Student: A glutamate on one strand of this target pairs with two binder arginines at once. The target is UDP-4-amino-4,6-dideoxy-N-acetyl-beta-L-altrosamine N-acetyltransferase from Campylobacterales, and its partner is a 90-residue minibinder.

Target: MIQLHNFTTLDVSQKELILSWRNHPTVRKWMINDNEISLEEHLHFIDLLGTKTNSCYCLVQNESQYIGVINLTHIHNNSAELGIYANPDMRGVGSVLMTALIDYASTLGISHLVANVFITNVRAQKLYQKFEFTEIRRIESNKKKMMTLERKL

Starting binder: GRRAAVDLDEEFLDAAVDFVREVAEEELGEYVDDRERLRRIVRAFAEDEEFAAILAEYVERFRRGERLSRRELERRLDPFIYWLRLHLRW

A model of the two together, with the target as the first chain:
């Protein structure tokens, strides 16, 4: 049974848990902002989420286990950008997270999803391909190479 | 080239932060009030020659009160806005 916990409803220990995942080297290295995030910055970000209408961040629980984070950002009309990162202590949860994200996006009336991924992130690219995302753009800047993929729901 | 020749790095950095914050709000619907975070983003943009040139041109126009046209945002600034979106991911 999958449960979604909006970041704005999390208790302190849950906020610390997701920060530890976000700062874990295997997760952080795939972020454009690859600096460690302080707890103060993280708590401030979550506080501001309560005033936003175009972004959703959720902690994903499967049964008794927290398995990762999903997010929908830049929600406009029926389009959004997605983000996913797994609990770094777990393997093979990407498909479960993606399924949860797509289901959640559908409940919000979203019919178009966009993903941005480093060209070197082969695992994420394979996950997107499995879920029928197709590449629409490549862009390079500051020695970083990204691709943009999209899927209609 | 040497942009530091004008010796206005702190004043330019503050203006660039204001510019980037405005673009984030207007084009991405992202409200960002953390100026230290925005300073890091501006510095990251300035490391790329193309985006440094964009900052140099548009920050000055922004300081003069110019508003950017929709077409200019979609054509000249499209890559800048796209990378800004990526920098704002949490």
């Amino acid at each position: 049974m999958i449960q979604l916990h909006n970041f704005t409803t999390l208790d302190v220990s849950q906020k610390e848990l997701i920060l530890s995942w976000r700062n874990h080297p295997t997760v952080r290295k795939w972020m454009i902002n690859d600096n460690e995030i302080s707890l103060e910055e993280h708590l401030h970000f979550i506080d501001l989420l309560g005033t936003k209408t175009n972004s959703c961040y959720c902690l994903v629980q499967n049964e008794s286990q927290y398995i990762g984070v999903i997010n929908l950002t830049h929600i406009h009309n029926n389009s959004a950008e997605l983000g996913i990162y797994a609990n770094p202590d777990m393997r093979g949860v990407g498909s479960v997270l993606m399924t949860a994200l797509i289901d959640y996006a559908s409940t919000l009336g979203i019919s178009h999803l966009v993903a941005n991924v480093f060209i070197t992130n082969v695992r994420a690219q394979k996950l997107y391909q499995k879920f029928e995302f197709t590449e629409i753009r490549r862009i390079e800047s500051n020695k970083k190479k990204m691709m943009t993929l999209e899927r209609k729901l | 080239g040497r942009r530091a020749a004008v010796d206005l790095d702190e004043e330019f950095l503050d203006a660039a932060v204001d510019f980037v914050r405005e673009v984030a709000e207007e084009e991405l619907g992202e409200y960002v009030d953390d100026r230290e975070r925005l300073r890091r983003i501006v510095r990251a943009f300035a490391e790329d020659e193309e985006f440094a040139a964009i900052l140099a041109e548009y920050v000055e126009r922004f300081r003069r009160g110019e508003r950017l046209s929709r077409r200019e945002l979609e054509r000249r600034l499209d890559p800048f806005i796209y990378w800004l979106r990526l920098h704002l991911r949490w």

How do we judge mutations to the binder?

Tutor: Every structure and binding outcome here is a model's prediction, not an assay measurement. Each trial mutates the best design so far, the reference, and is compared with it.

Student: Trial 1 makes L28S and D48Y. Leu28, in helix 1, touches target Asn54 and His74, while loop residue Asp48 hydrogen-bonds to target Ser141 and Asn142.

Tutor: Predicted binding is far weaker, and the binder cannot be placed reliably. Losing either set of contacts could be responsible.

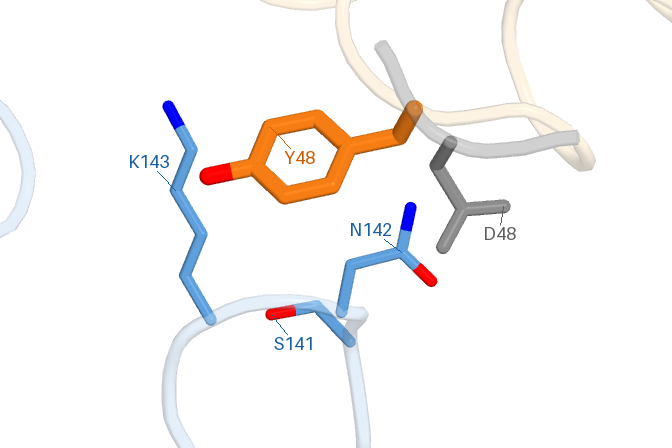
D48Y is shown near Ser141, Asn142 and Lys143, with the old side chain gray, the new one orange and target residues blue. Each close-up shows one of several predicted models, with close polar atoms joined by dashes; the description keeps to bonds found in a majority of the models.

Student: Trial 2 puts R85I and L86H in helix 4. Arg85 lies against target His74 and forms a salt bridge with that glutamate, Glu81. Leu86 touches target Ile32, Asn116 and Met146.

Tutor: The pair scores far below the reference, with no trustworthy pose. Removing a charge pair while putting a polar ring in a largely greasy spot is a plausible cause.

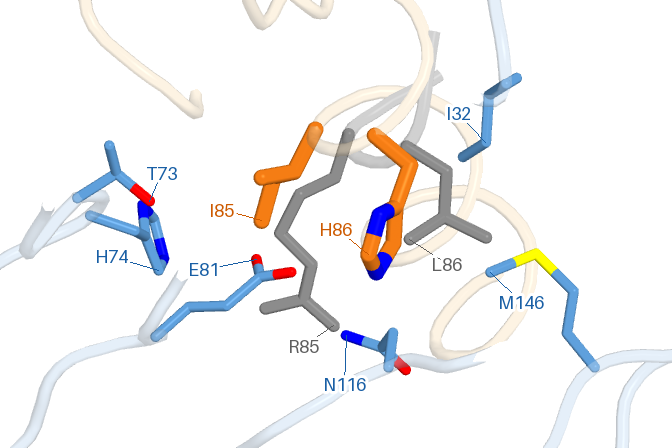
R85I and L86H appear with target Ile32, His74, Glu81 and Met146.

Student: What about H87V and R89Q in trial 3? His87 rests on target Ile32. Arg89, in the binder's tail, pairs with target Glu81 and bonds to the Asn116 backbone.

Tutor: They are expected to hurt. Valine still reaches Ile32 and glutamine hydrogen-bonds to Glu81, so the missing salt bridge may be the cost.

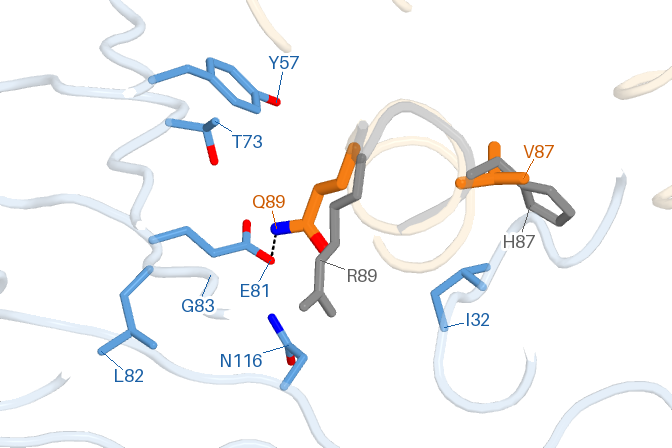
H87V and R89Q are drawn with target Ile32, Glu81 and Asn116.

Student: Trial 4 combines W83F and H87Y in helix 4. Trp83 touches target Ile32, Ile139, Glu140, Ser141, Lys144 and Met146, and His87 shares Ile32.

Tutor: This is predicted to improve binding and becomes the reference. Phe83 gives up Ile139 and Ser141, while Tyr87 keeps Ile32 and adds target Asn33. Binder Glu47 and Asp48 gain hydrogen bonds to target Lys143, though some contacts elsewhere lapse. The new rings may fit better around Ile32, but neither can be credited alone.

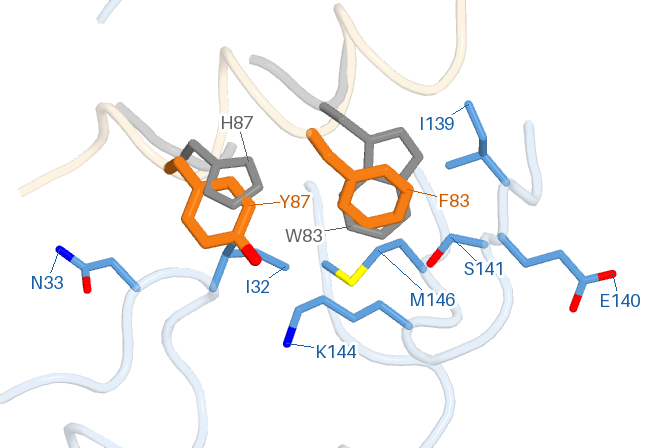
W83F and H87Y sit among target Ile32, Asn33, Lys144 and Met146.

Student: Trial 5 tries E49L and R89K. Glu49, in helix 3, grazes target Asn142. Arg89 now bonds to target Asn71, Thr73 and the Leu82 backbone, besides pairing with Glu81.

Tutor: Predicted binding is about the same, so the reference stays. Lysine retains all but the backbone bond, suggesting that either positive side chain serves here.

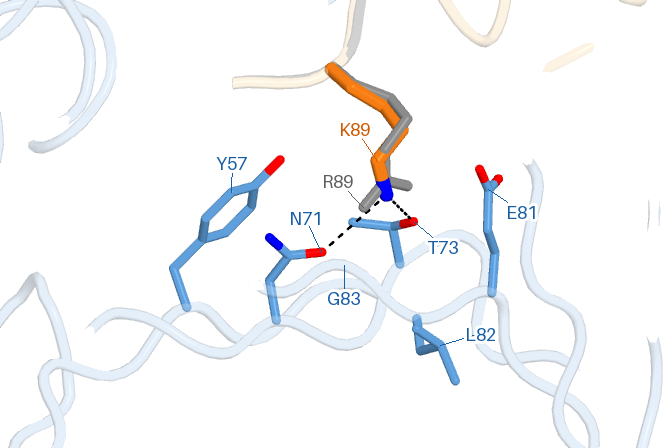
R89K is shown beside target Asn71, Thr73 and Glu81.

Student: Trial 6 is R40N with E50N. Arg40, in helix 2, forms a salt bridge with target Glu41, and Glu50, in helix 3, skims target Glu140 through Asn142.

Tutor: It scores level with the reference and is not kept. Neither asparagine holds a lasting contact, so this salt bridge seems dispensable.

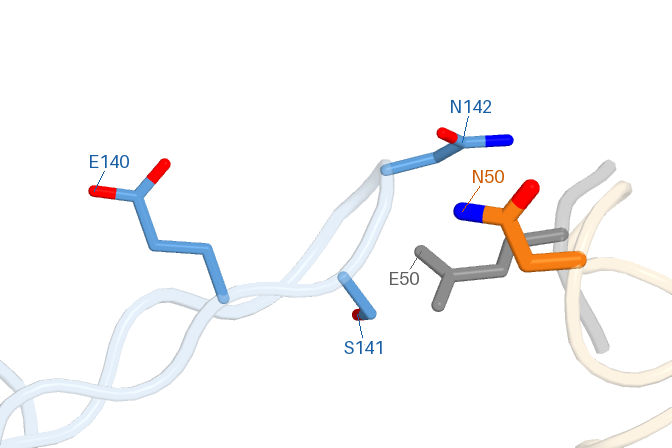
E50N appears near target Glu140, Ser141 and Asn142.

Student: And L28D with R85Y in trial 7? Leu28 now only brushes target His74, while Arg85 bonds to His74 and pairs with Glu81.

Tutor: These are predicted to impair binding severely, leaving no dependable pose. Both Arg85 replacements remove the charge facing Glu81, a likely cause, although neither comes alone.

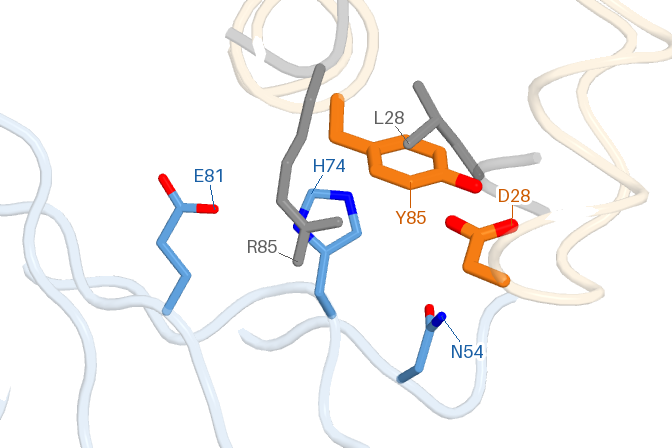
L28D and R85Y are drawn with target Asn54, His74 and Glu81.

Student: Trial 8 brings Y82W and L86W to helix 4. Tyr82 hydrogen-bonds to target Asn116 and Thr148 and leans on Ile139 and Met146. Leu86 meets target Ile32, Asn116 and Met146.

Tutor: The design is inferior by the score. Trp82 loses those hydrogen bonds while reaching target Val114 and Arg137, and Trp86 adds target Val117 and Phe118. Broader packing apparently does not make up for the original fit.

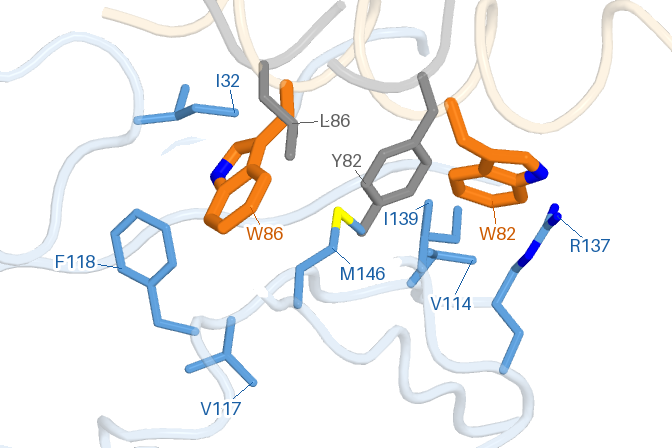
Y82W and L86W lie among target Val114, Val117, Phe118 and Arg137.

Student: Trial 9 pairs L86F with W90S. Leu86 has those same neighbors. The terminal Trp90 nestles among target Ile37, Glu41, His42, Phe45 and Tyr57, bonding to His42 and, through backbone hydrogen bonds, to Arg22 and Tyr57.

Tutor: Predicted binding is much weaker, and placement is uncertain. Serine probably leaves that aromatic pocket empty, though Phe86 could also crowd its neighbors.

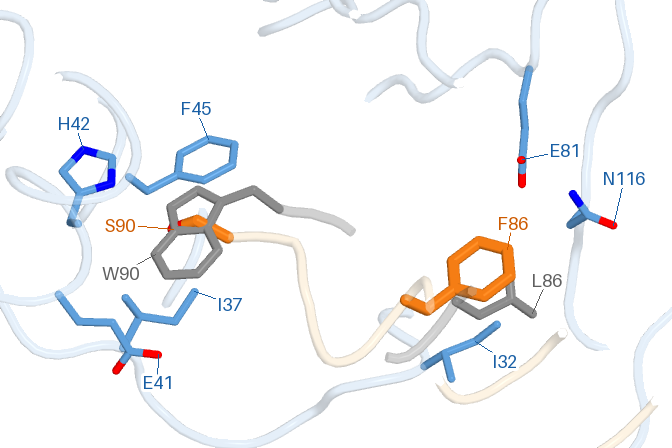
L86F and W90S appear with target Ile32, Ile37, His42 and Phe45.

Student: Trial 10 makes Y82F and W90Y, changing the binder's hydrogen-bond partners for target Asn116, Thr148 and His42.

Tutor: It scores below the reference. Both rings still pack against the target, but those hydrogen bonds disappear, suggesting that an aromatic ring alone is insufficient at one or both positions.

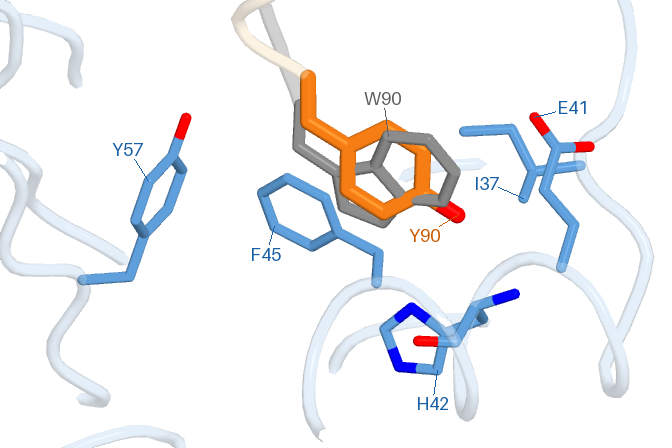
W90Y is shown with target Ile37, His42, Phe45 and Tyr57.

Student: Trial 11 joins Y87F to W90Y. Tyr87 covers target Ile32 and Asn33, and Trp90 occupies the pocket by target His42.

Tutor: This is expected to hurt greatly. Phe87 keeps both neighbors, while Tyr90 stays in the pocket without any of tryptophan's hydrogen bonds. That may contribute, but the contacts do not fully explain so large a drop.

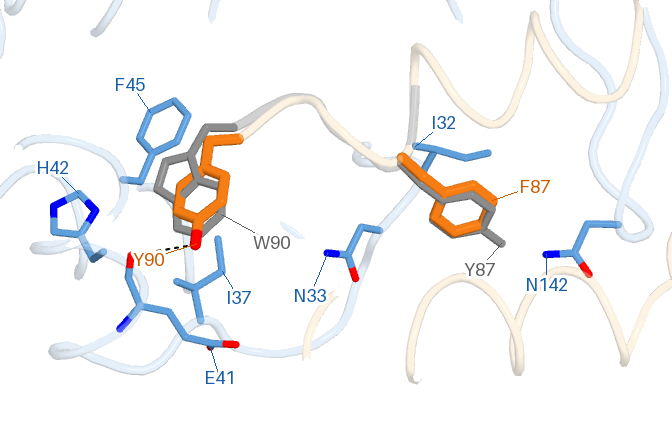
Y87F and W90Y are drawn near target Ile32, Asn33, His42 and Phe45.

Student: Trial 12 has E47F and Y82R. Glu47, in helix 2, makes a backbone hydrogen bond with target Lys143, and Tyr82 bonds to target Asn116 and Thr148.

Tutor: It is far inferior by the score, with no credible pose. Arginine may be unwelcome beside the target's greasy Ile139 and positive Arg137.

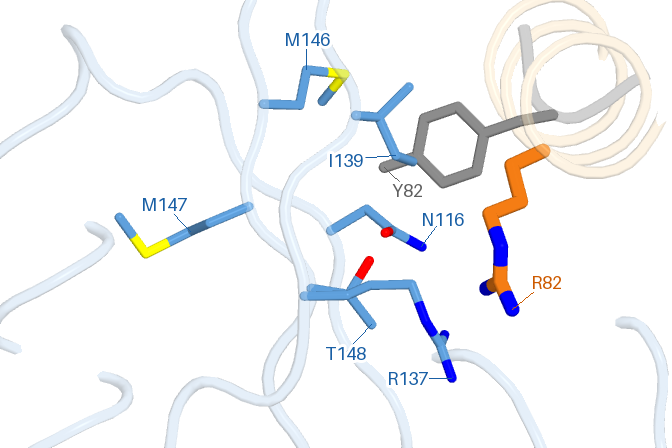
Y82R appears among target Asn116, Arg137, Ile139 and Thr148.

Student: How do Y82S and R89L fare in trial 13? Tyr82 spans target Asn116, Ile139, Met146 and Thr148, and Arg89 engages the polar patch around target Glu81.

Tutor: They score far below the reference. Ser82 touches only Ile139, and Leu89 only target Thr73. The lost ring, hydrogen bonds and salt bridge probably share the blame.

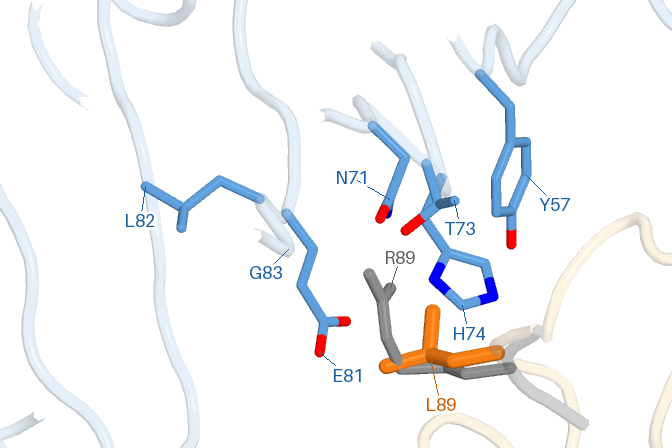
R89L is shown with target Asn71, Thr73 and Glu81.

Student: Trial 14 alters two loops with D33T and D48Y. Asp33 bonds to target His44, and Asp48 to target Ser141, Asn142 and Lys143.

Tutor: Predicted binding is essentially unchanged, and the reference stands. Those bonds go, but Tyr48 rests on Asn142 and binder Glu50 bonds to Ser141, perhaps compensating. This casts suspicion on L28S in trial 1, although the background differs.

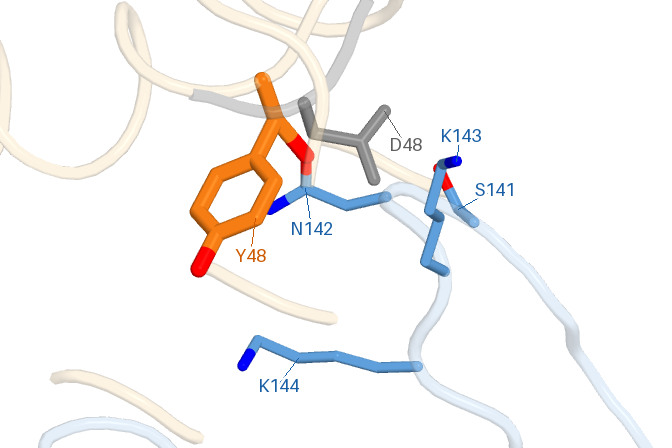
D48Y lies beside target Ser141 through Lys144.

Student: Trial 15 introduces A44S and P79V. Ala44, in helix 2, has no persistent contact, and Pro79, in helix 4, touches target Ile139.

Tutor: The pair is superior by the score and becomes the reference. Ser44 hydrogen-bonds to target Asn35, and Val79 keeps Ile139. Binder Asp48 and Glu50 gain contacts with target Lys143 and Asn142, while binder Asp78 and Tyr82 lose bonds to target Arg137 and Thr148, respectively. The new bond or a helix freed of proline could explain the gain.

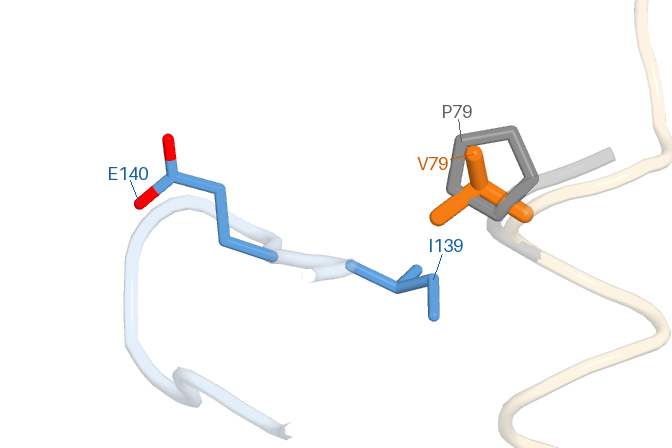
P79V is drawn with target Ile139 and Glu140.

Student: Trial 16 makes A4S in helix 1 and S69T in a loop. Neither original residue touches the target consistently.

Tutor: It scores about even and is not kept. The replacements make no lasting contact either, which probably explains the tie.

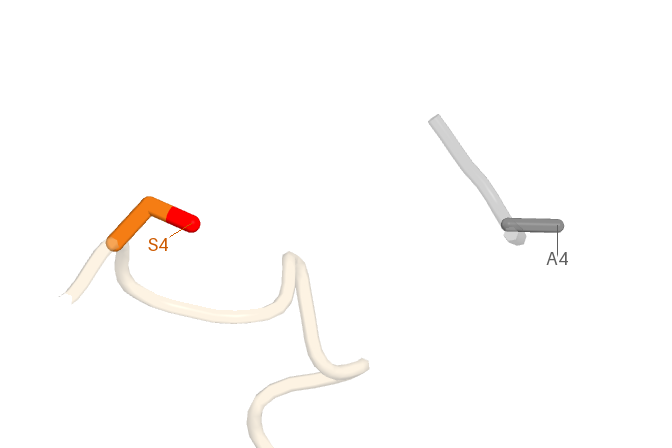
A4S is shown with the old binder laid onto the new pose and no target residue close enough to draw.

Student: Which design is best overall?

Tutor: The one from trial 15, carrying A44S, P79V, W83F and H87Y. Its predicted binding is far stronger than the starting binder's, and its interface is modelled with confidence.

Final binder: GRRAAVDLDEEFLDAAVDFVREVAEEELGEYVDDRERLRRIVRSFAEDEEFAAILAEYVERFRRGERLSRRELERRLDVFIYFLRLYLRW

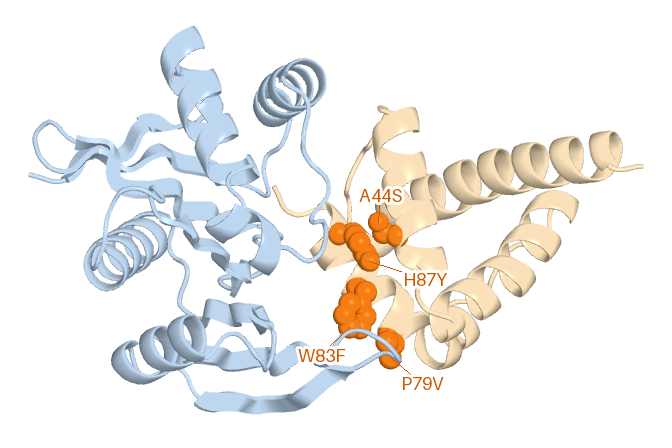
The final complex shows the target in pale blue, the binder in pale orange and the changed side chains as orange spheres.

Student: So what does this target want?

Tutor: The predictions favor an interface carried by the binder's helix 4 and tail, though paired mutations make each assignment an inference. They favor positive charges facing target Glu81, with arginine at binder position 85 and arginine or lysine at 89. Binder Trp90 suits the pocket at target His42 and Phe45, and binder Tyr82 offers both a ring and a hydroxyl to target Asn116. Binder Phe83, Leu86 and Tyr87 surround target Ile32, while binder Val79 meets target Ile139 and binder Ser44 bonds to target Asn35.

Binder positions 33, 40 and 48 to 50 appear more tolerant. The predictions argue against neutralizing 85 or 89, shrinking Trp90, replacing Tyr82, putting bulky or polar rings at 86 and, less certainly, making Leu28 polar.